# Shaping a minibinder for a DNA methyltransferase

The target is a site-specific DNA-methyltransferase (adenine-specific).

Target sequence: MDVNDTVDAVGFDFIQAPTVECKYFIDDKKGQLELGRGTKDCVIKIEKFESKIISRKPLEFANLETLSMVMLDYDFNGEAFDLDEVFYAEELKKNGYEVRFAEDKVKRQIMVIYIDIFGNEKREIKILSDFNGKRKKVLEK

Starting binder: MRRRRYGGREVDERALRREERRMPPEAVEELYAILDGADDSDDEIAARLAELRRRSPRSWEYVYAALYAAIGWRPR

Computed backbone of the complex, before any changes:
């Protein structure tokens, strides 16, 4: 069908970026520690990730296991990504798919790059005020 | 002095060493197999990475990040 021919281009590696749904919040641990300085963390909780491979199996690629790594540039200048930290799939799985970093690392803005197991990228730019979500407290306590 | 180049880009040796310290030995071998090869185009780099991904997904992850850091290569 012409739809498949035009979209997937059969083996065209520049294909669709994956989709990601996240919650962004601050986890304030200042009161849990003594000094109360530099204890706040930015948390990106990755709720959903879907690799967009132009194939007949989108459901097989619509889960967190297709996320390979998350890269961060804590002071993104708007033009060139300068890798500051990377979180690999093994770490992500162990941490419940939470990307966590100290709030004070964030300068004006950060770039976050989500890379699937096929090397496709989803990029986003965040600022500190974007981390205003609510933590789920049901079983996390 | 002898600045390594790859894909028409100067290699950021400081960034390369930083990422190398975090990599398992087999991933380091794969990284240098790519970097010591011919001066590749972006398409050739992508092809080498795709081949590595099929053979060793774990090493691919590390090499991908290292190339990103060291040469600013963006996969397509």
């Amino acid at each position: 069908m012409d739809v498949n021919d035009t979209v997937d281009a059969v083996g065209f590696d520049f294909i669709q970026a994956p989709t990601v749904e996240c919650k962004y919040f601050i986890d304030d641990k200042k009161g849990q520690l003594e000094l109360g300085r530099g204890t706040k963390d930015c948390v990106i909780k990755i709720e959903k990730f879907e690799s967009k491979i132009i194939s007949r199996k989108p459901l097989e690629f619509a889960n967190l296991e297709t996320l390979s790594m998350v890269m961060l540039d804590y002071d993104f200048n708007g033009e060139a990504f300068d890798l500051d930290e990377v979180f690999y799939a093994e770490e992500l799985k162990k941490n419940g798919y939470e990307v966590r970093f100290a709030e004070d690392k964030v300068k004006r803005q950060i770039m976050v790059i989500y890379i699937d197991i096929f090397g496709n990228e989803k990029r986003e730019i965040k600022i500190l005020s974007d981390f205003n979500g609510k933590r789920k407290k049901v079983l996390e306590k | 002095m002898r600045r390594r180049r790859y894909g028409g880009r100067e290699v950021d040796e400081r960034a390369l060493r930083r990422e190398e310290r975090r990599m398992p030995p087999e991933a380091v071998e794969e990284l240098y197999a790519i970097l010591d090869g011919a001066d590749d185009s972006d398409d050739e780099i992508a092809a080498r990475l795709a081949e590595l991904r099929r053979r060793s997904p774990r090493s691919w992850e590390y090499v991908y990040a290292a190339l990103y850091a060291a040469i600013g290569w963006r996969p397509r």

All structures and binding outcomes here are computed predictions, not laboratory measurements.

## The fourth helix and its surroundings

What happens if we swap R to K at position 74, in the binder's tail loop? The variant comes out ahead in the prediction and becomes the current lead. Arginine pressed against the target's R123, positive against positive; lysine stays nearby without pressing on it, which may ease the repulsion. The binder's R22 also gains a salt bridge to target E91.

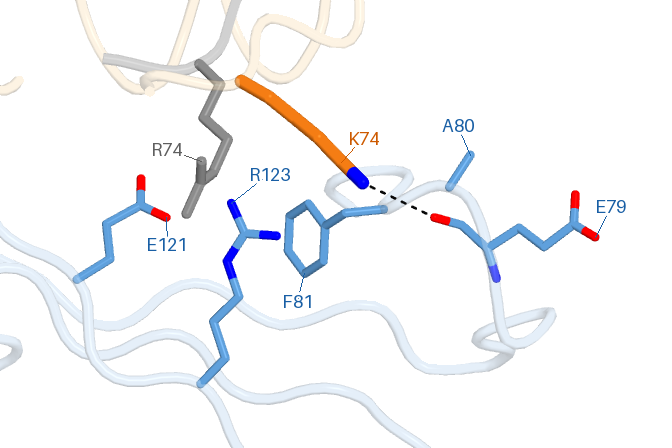
R to K at position 74 near target E121 and R123, with the old side chain gray, the new one orange and target residues blue. Each close-up shows one of several predicted models, with close polar atoms joined by dashes; the description keeps to bonds found in a majority of the models.

How about Y to L at position 68 with A to Y at position 69, both in the fourth helix? Predicted binding is far weaker. In the current lead, Y68 rests on target M71, F81, L83 and I113 and hydrogen-bonds to E121 and R123, while A69 touches target L83. The variant cannot be placed reliably, and neither swap can be blamed alone.

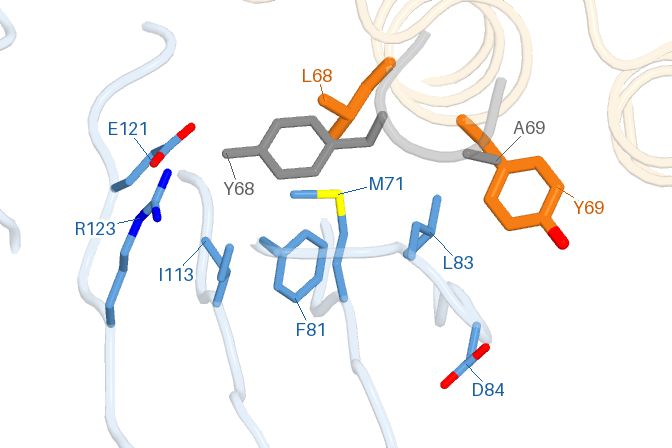
Y to L at position 68 and A to Y at position 69, near target M71, F81 and L83.

Suppose we keep the charges, with R to K at position 54 and E to D at position 61? This falls far behind in the prediction. Position 54, in the third helix, makes no lasting contact either way. The shorter D61 keeps the hydrogen bond to target S68 and the contact with Y88 but misses M69, as the binder's W60 now does too. Thinner packing there may contribute.

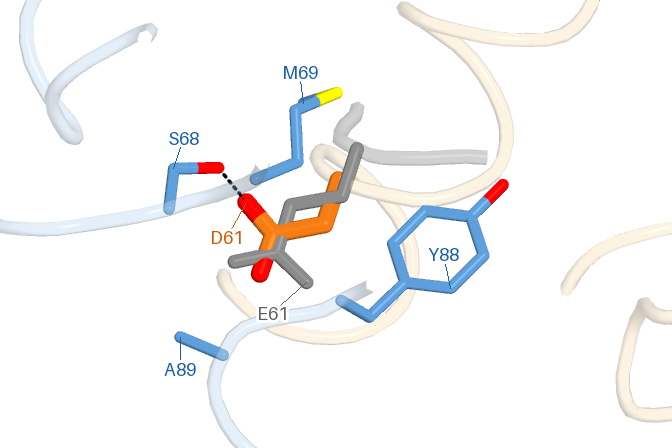
E to D at position 61, near target S68, M69 and Y88.

And R to E at position 58 with E to A at position 61? The pair is predicted to bind more tightly, and both swaps are kept. Position 58 gives up a salt bridge to target E90; position 61 loses its bond to target S68 but still touches M69 and Y88. Those polar links appear dispensable, though the contacts do not explain the gain.

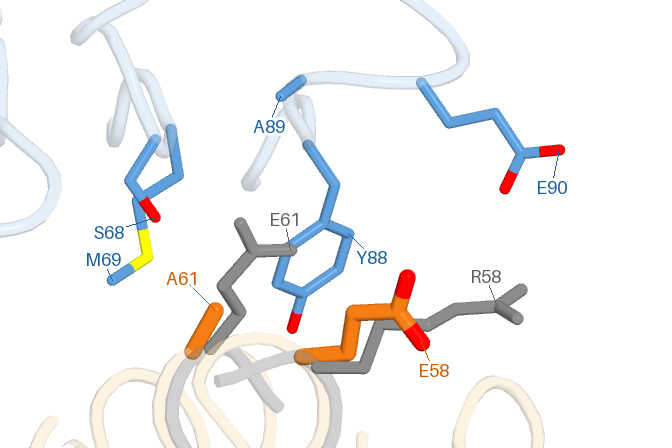
E to A at position 61 and R to E at position 58, near target S68, M69, Y88 and E90.

What of E to I at position 19, in the first helix, with A to W at position 69? The prediction puts it far behind the current lead. Position 19 only grazes the target either way. Tryptophan still meets target L83, but the binder shifts and its R18 loses a hydrogen bond to that residue's backbone. Perhaps position 69 lacks room for a ring.

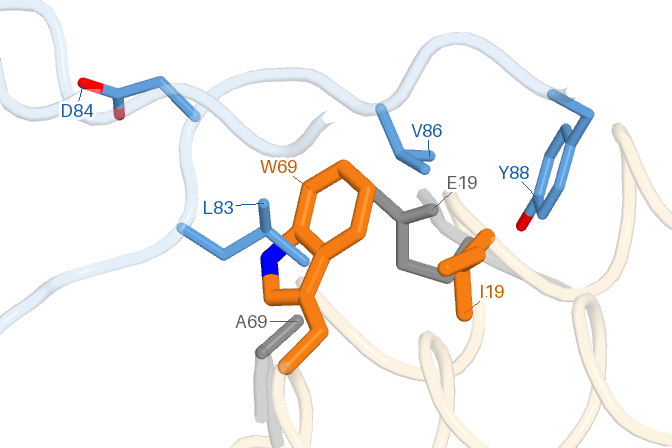
A to W at position 69 and E to I at position 19, near target L83, V86 and Y88.

## Around the target's F118, E121 and E90

What does Y to F at position 64 do? It leaves the binder far behind in the prediction. The ring still lies on target M69 and I115, but without its hydroxyl it cannot hydrogen-bond to E121. The binder's Y68 loses its own bond to that glutamate, and the double loss plausibly explains the drop.

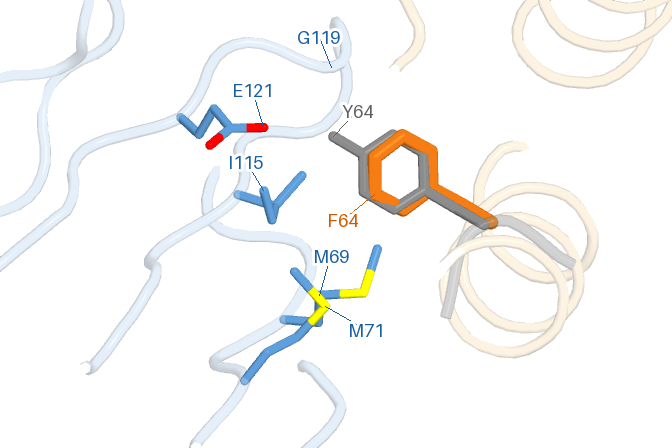
Y to F at position 64, near target M69, I115 and E121.

In the third helix, how does R to F at position 53 fare? It is predicted to bind far more weakly, and no dependable placement emerges. Arginine lay against target F118 and hydrogen-bonded to its backbone, a bond that a phenylalanine side chain cannot make.

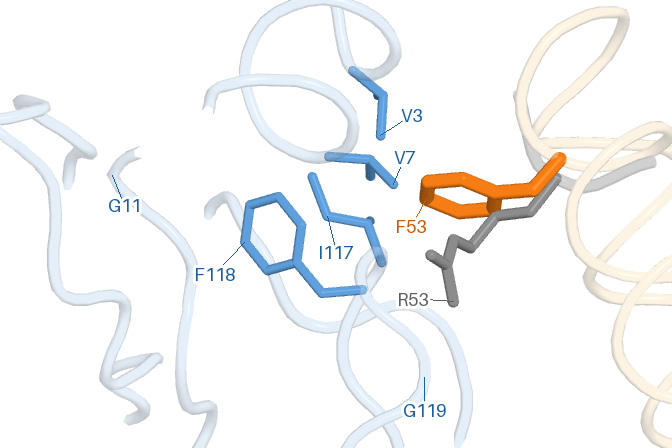
R to F at position 53, near target I117 and F118.

What if one trial combines E to R at position 19, Y to R at position 62 and Y to F at position 64? The trio comes out ahead in the prediction and becomes the current lead. R19 now settles on target L83. R62 keeps the contact with target Y88 and adds a salt bridge to E90. F64 again loses the bond to target E121, but touches G119 as well as M69 and I115.

Elsewhere, binder R18 pairs with target D84 and binder W60 reaches target F118, while binder R22 lets go of the target. Since the swap at 64 hurt alone, the new arginines probably compensate, suiting this acidic surface, but their shares cannot be separated.

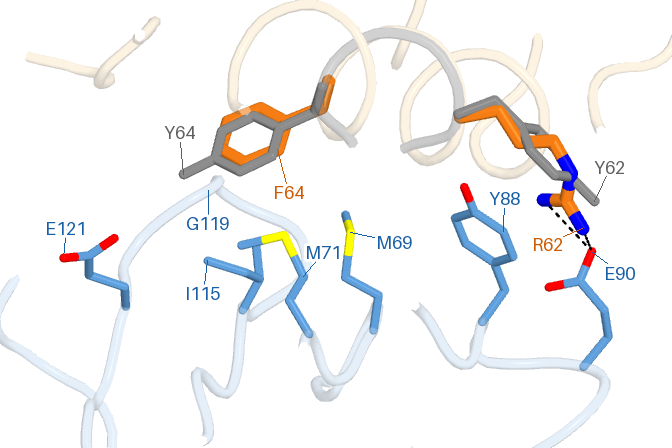
Y to F at position 64 and Y to R at position 62, near target M69, Y88, E90 and I115.

Where does E to K at position 58 take us? It comes out about level in the prediction and is not kept. In the current lead, E58 sits near the similarly charged target E90, and lysine rests against that residue instead. Charge here seems to matter little.

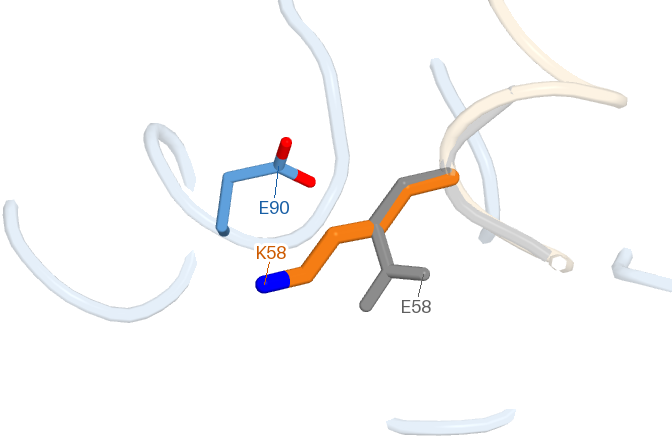
E to K at position 58, beside target E90.

And R to I at position 53? Predicted binding is much weaker, with no trustworthy arrangement of the complex. R53 only brushes target I117 and F118 in the current lead, so its contacts do not explain so large a loss.

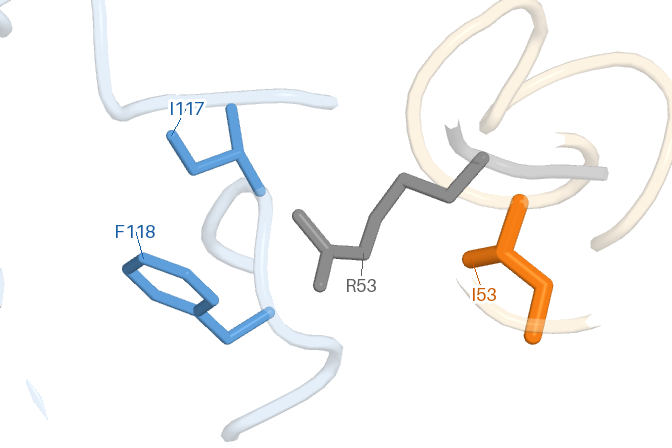
R to I at position 53, laid onto the earlier design's pose near target I117 and F118.

## The target's patch around M71 and F81

What follows from Y to A at position 68 with K to D at position 74? The variant comes out behind in the prediction. D74 forms a salt bridge with target R123, replacing lysine's bridge to E121. Alanine touches only target L83, abandoning M71, F81, I113 and the tyrosine's hydrogen bonds, and the binder shifts. The lost ring may outweigh the new charge pairing.

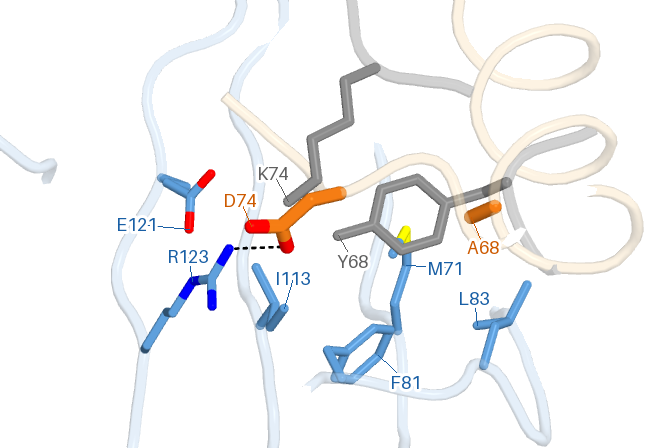
Y to A at position 68 and K to D at position 74, near target F81, E121 and R123.

How does Y to W at position 68 compare with the current lead? It is predicted to bind far more weakly. Tryptophan covers the same hydrophobic residues, but touches target E121 and R123 without hydrogen-bonding to them. Binder R18 also loses its bond to target L83. This suggests the site needs tyrosine's shape and hydroxyl, beyond just an aromatic ring.

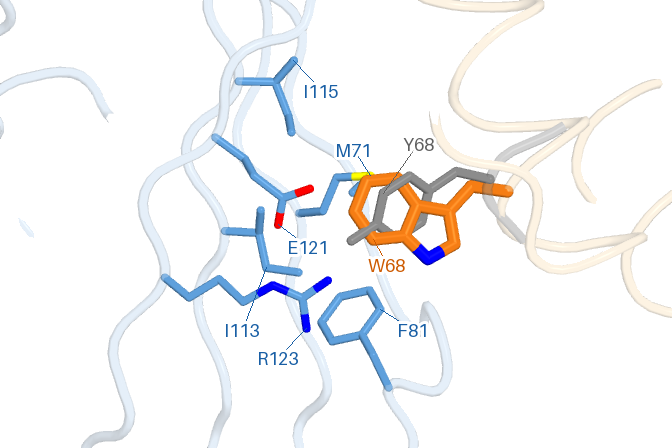
Y to W at position 68, near target M71, F81, E121 and R123.

What about F to D at position 64 with Y to F at position 68? This lands far behind in the prediction, and the binder's position becomes uncertain. Aspartate brings charge where a ring covered target M69 and I115, and phenylalanine lacks the hydroxyl that served target E121 and R123. Either could be costly.

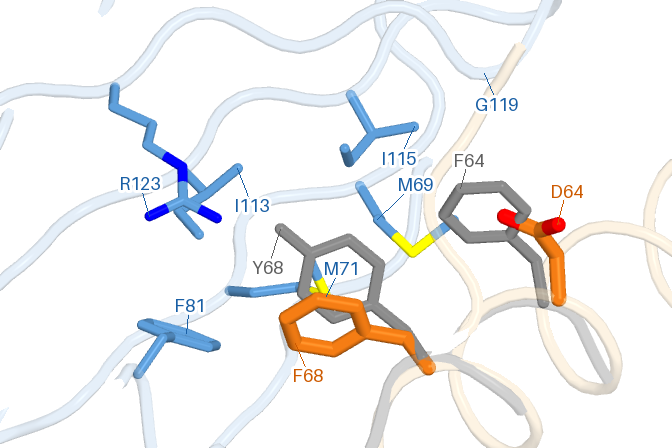
F to D at position 64 and Y to F at position 68, laid onto the earlier design's pose near target M69, F81 and I115.

Suppose we try R to L at position 18 and A to V at position 61? Much weaker binding is predicted. Leucine cannot supply arginine's polar links to target L83 and D84, and the binder docks differently: L18 meets target F118, while position 61 moves from target Y88 to M71 and F81. Either swap could drive the rearrangement.

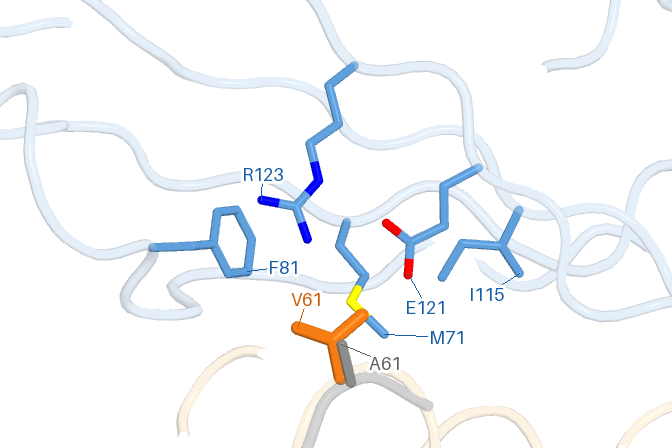
A to V at position 61 near target M71 and F81, with the old binder laid onto the new pose.

## An outlying loop and the contact helices

What does D to G at position 39, in a binder loop, do? It is predicted to bind more tightly and joins the current lead. Neither residue makes a lasting contact with the target, so the interface offers no explanation. Glycine might let the loop turn more easily, but that is a guess.

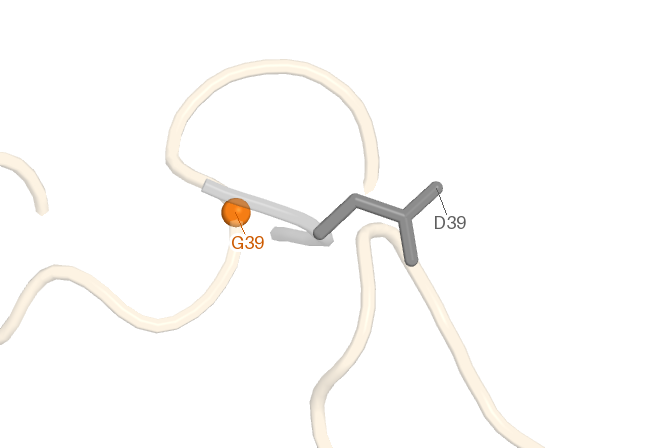
D to G at position 39, with no target residue close enough to draw.

How do R to N at position 18, F to T at position 64 and Y to R at position 68 fare together? They come out far behind in the prediction, without a reliable docking. The binder gives up the arginine that held target L83 and D84, along with both rings over the hydrophobic surface. The individual costs are unknown.

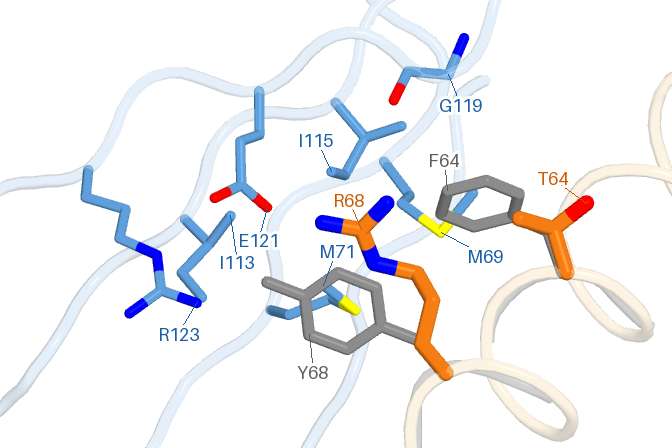
F to T at position 64 and Y to R at position 68, laid onto the earlier design's pose near target M69, M71 and I115.

What about R to Y at position 53 with Y to I at position 68? The pair is predicted to bind far more weakly, and the binder sits differently. Position 53 trades target F118 for I117, bonding to its backbone. I68 touches target M71, F81 and L83, but loses I113 and the bonds to E121 and R123, which may have helped orient the helix.

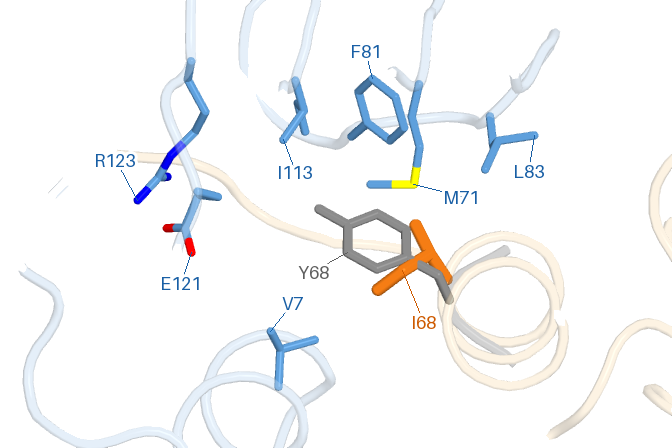
Y to I at position 68, near target M71, F81 and L83.

And R to Q at position 62 with F to L at position 64? The prediction leaves this far behind. Glutamine stays on target Y88 but loses the salt bridge to E90; leucine keeps target M69 and I115 but misses G119. Binder R18 also releases target L83 and D84. Lost charge pairing and reduced packing may both contribute.

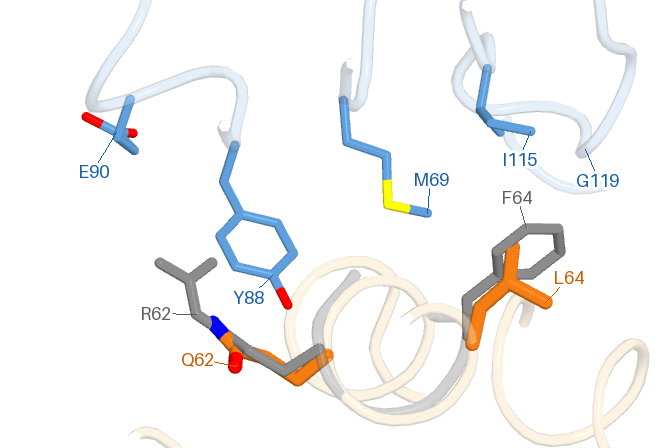
R to Q at position 62 and F to L at position 64, near target M69, Y88, E90 and I115.

## The whole interface

The best design is the one made by the glycine swap, and it is predicted to bind far more tightly than the start. Its new residues are R19, G39, E58, A61, R62, F64 and K74.

Final binder: MRRRRYGGREVDERALRRRERRMPPEAVEELYAILDGAGDSDDEIAARLAELRRRSPESWARVFAALYAAIGWKPR

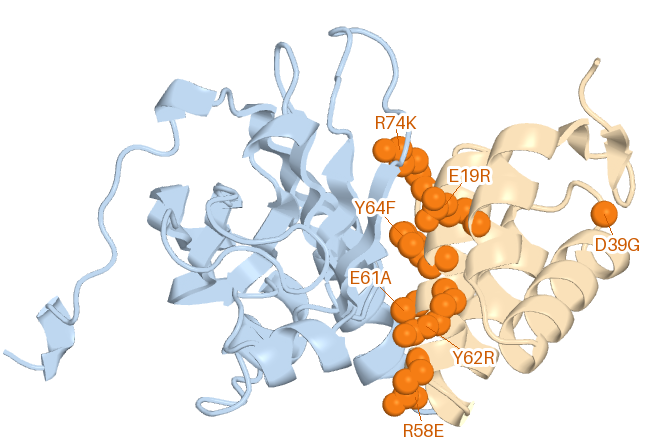
The final complex, with the target pale blue, the binder pale orange and side chains that differ from the start as orange spheres.

So what does this target want? The predictions favor a helix that lays aromatic rings on its hydrophobic surface: W60 on target M69, I117 and F118, F64 on target M69 and I115, and Y68 on target M71, F81 and I113, with its hydroxyl reaching E121 and R123. Every trial replacing Y68 falls behind, and phenylalanine at 64 comes out ahead only alongside R19 and R62.

Around that core, they favor small alanines at binder positions 61 and 69, against target Y88 and L83. They also favor positive side chains, with binder R18, R62 and K74 pairing with target D84, E90 and E121 respectively, and binder R19 and R53 resting on target L83 and F118. They argue against replacing R53 with a hydrophobic residue and, less certainly because those swaps came in combinations, against removing R18, losing the ring at 64 or adding bulk at 69.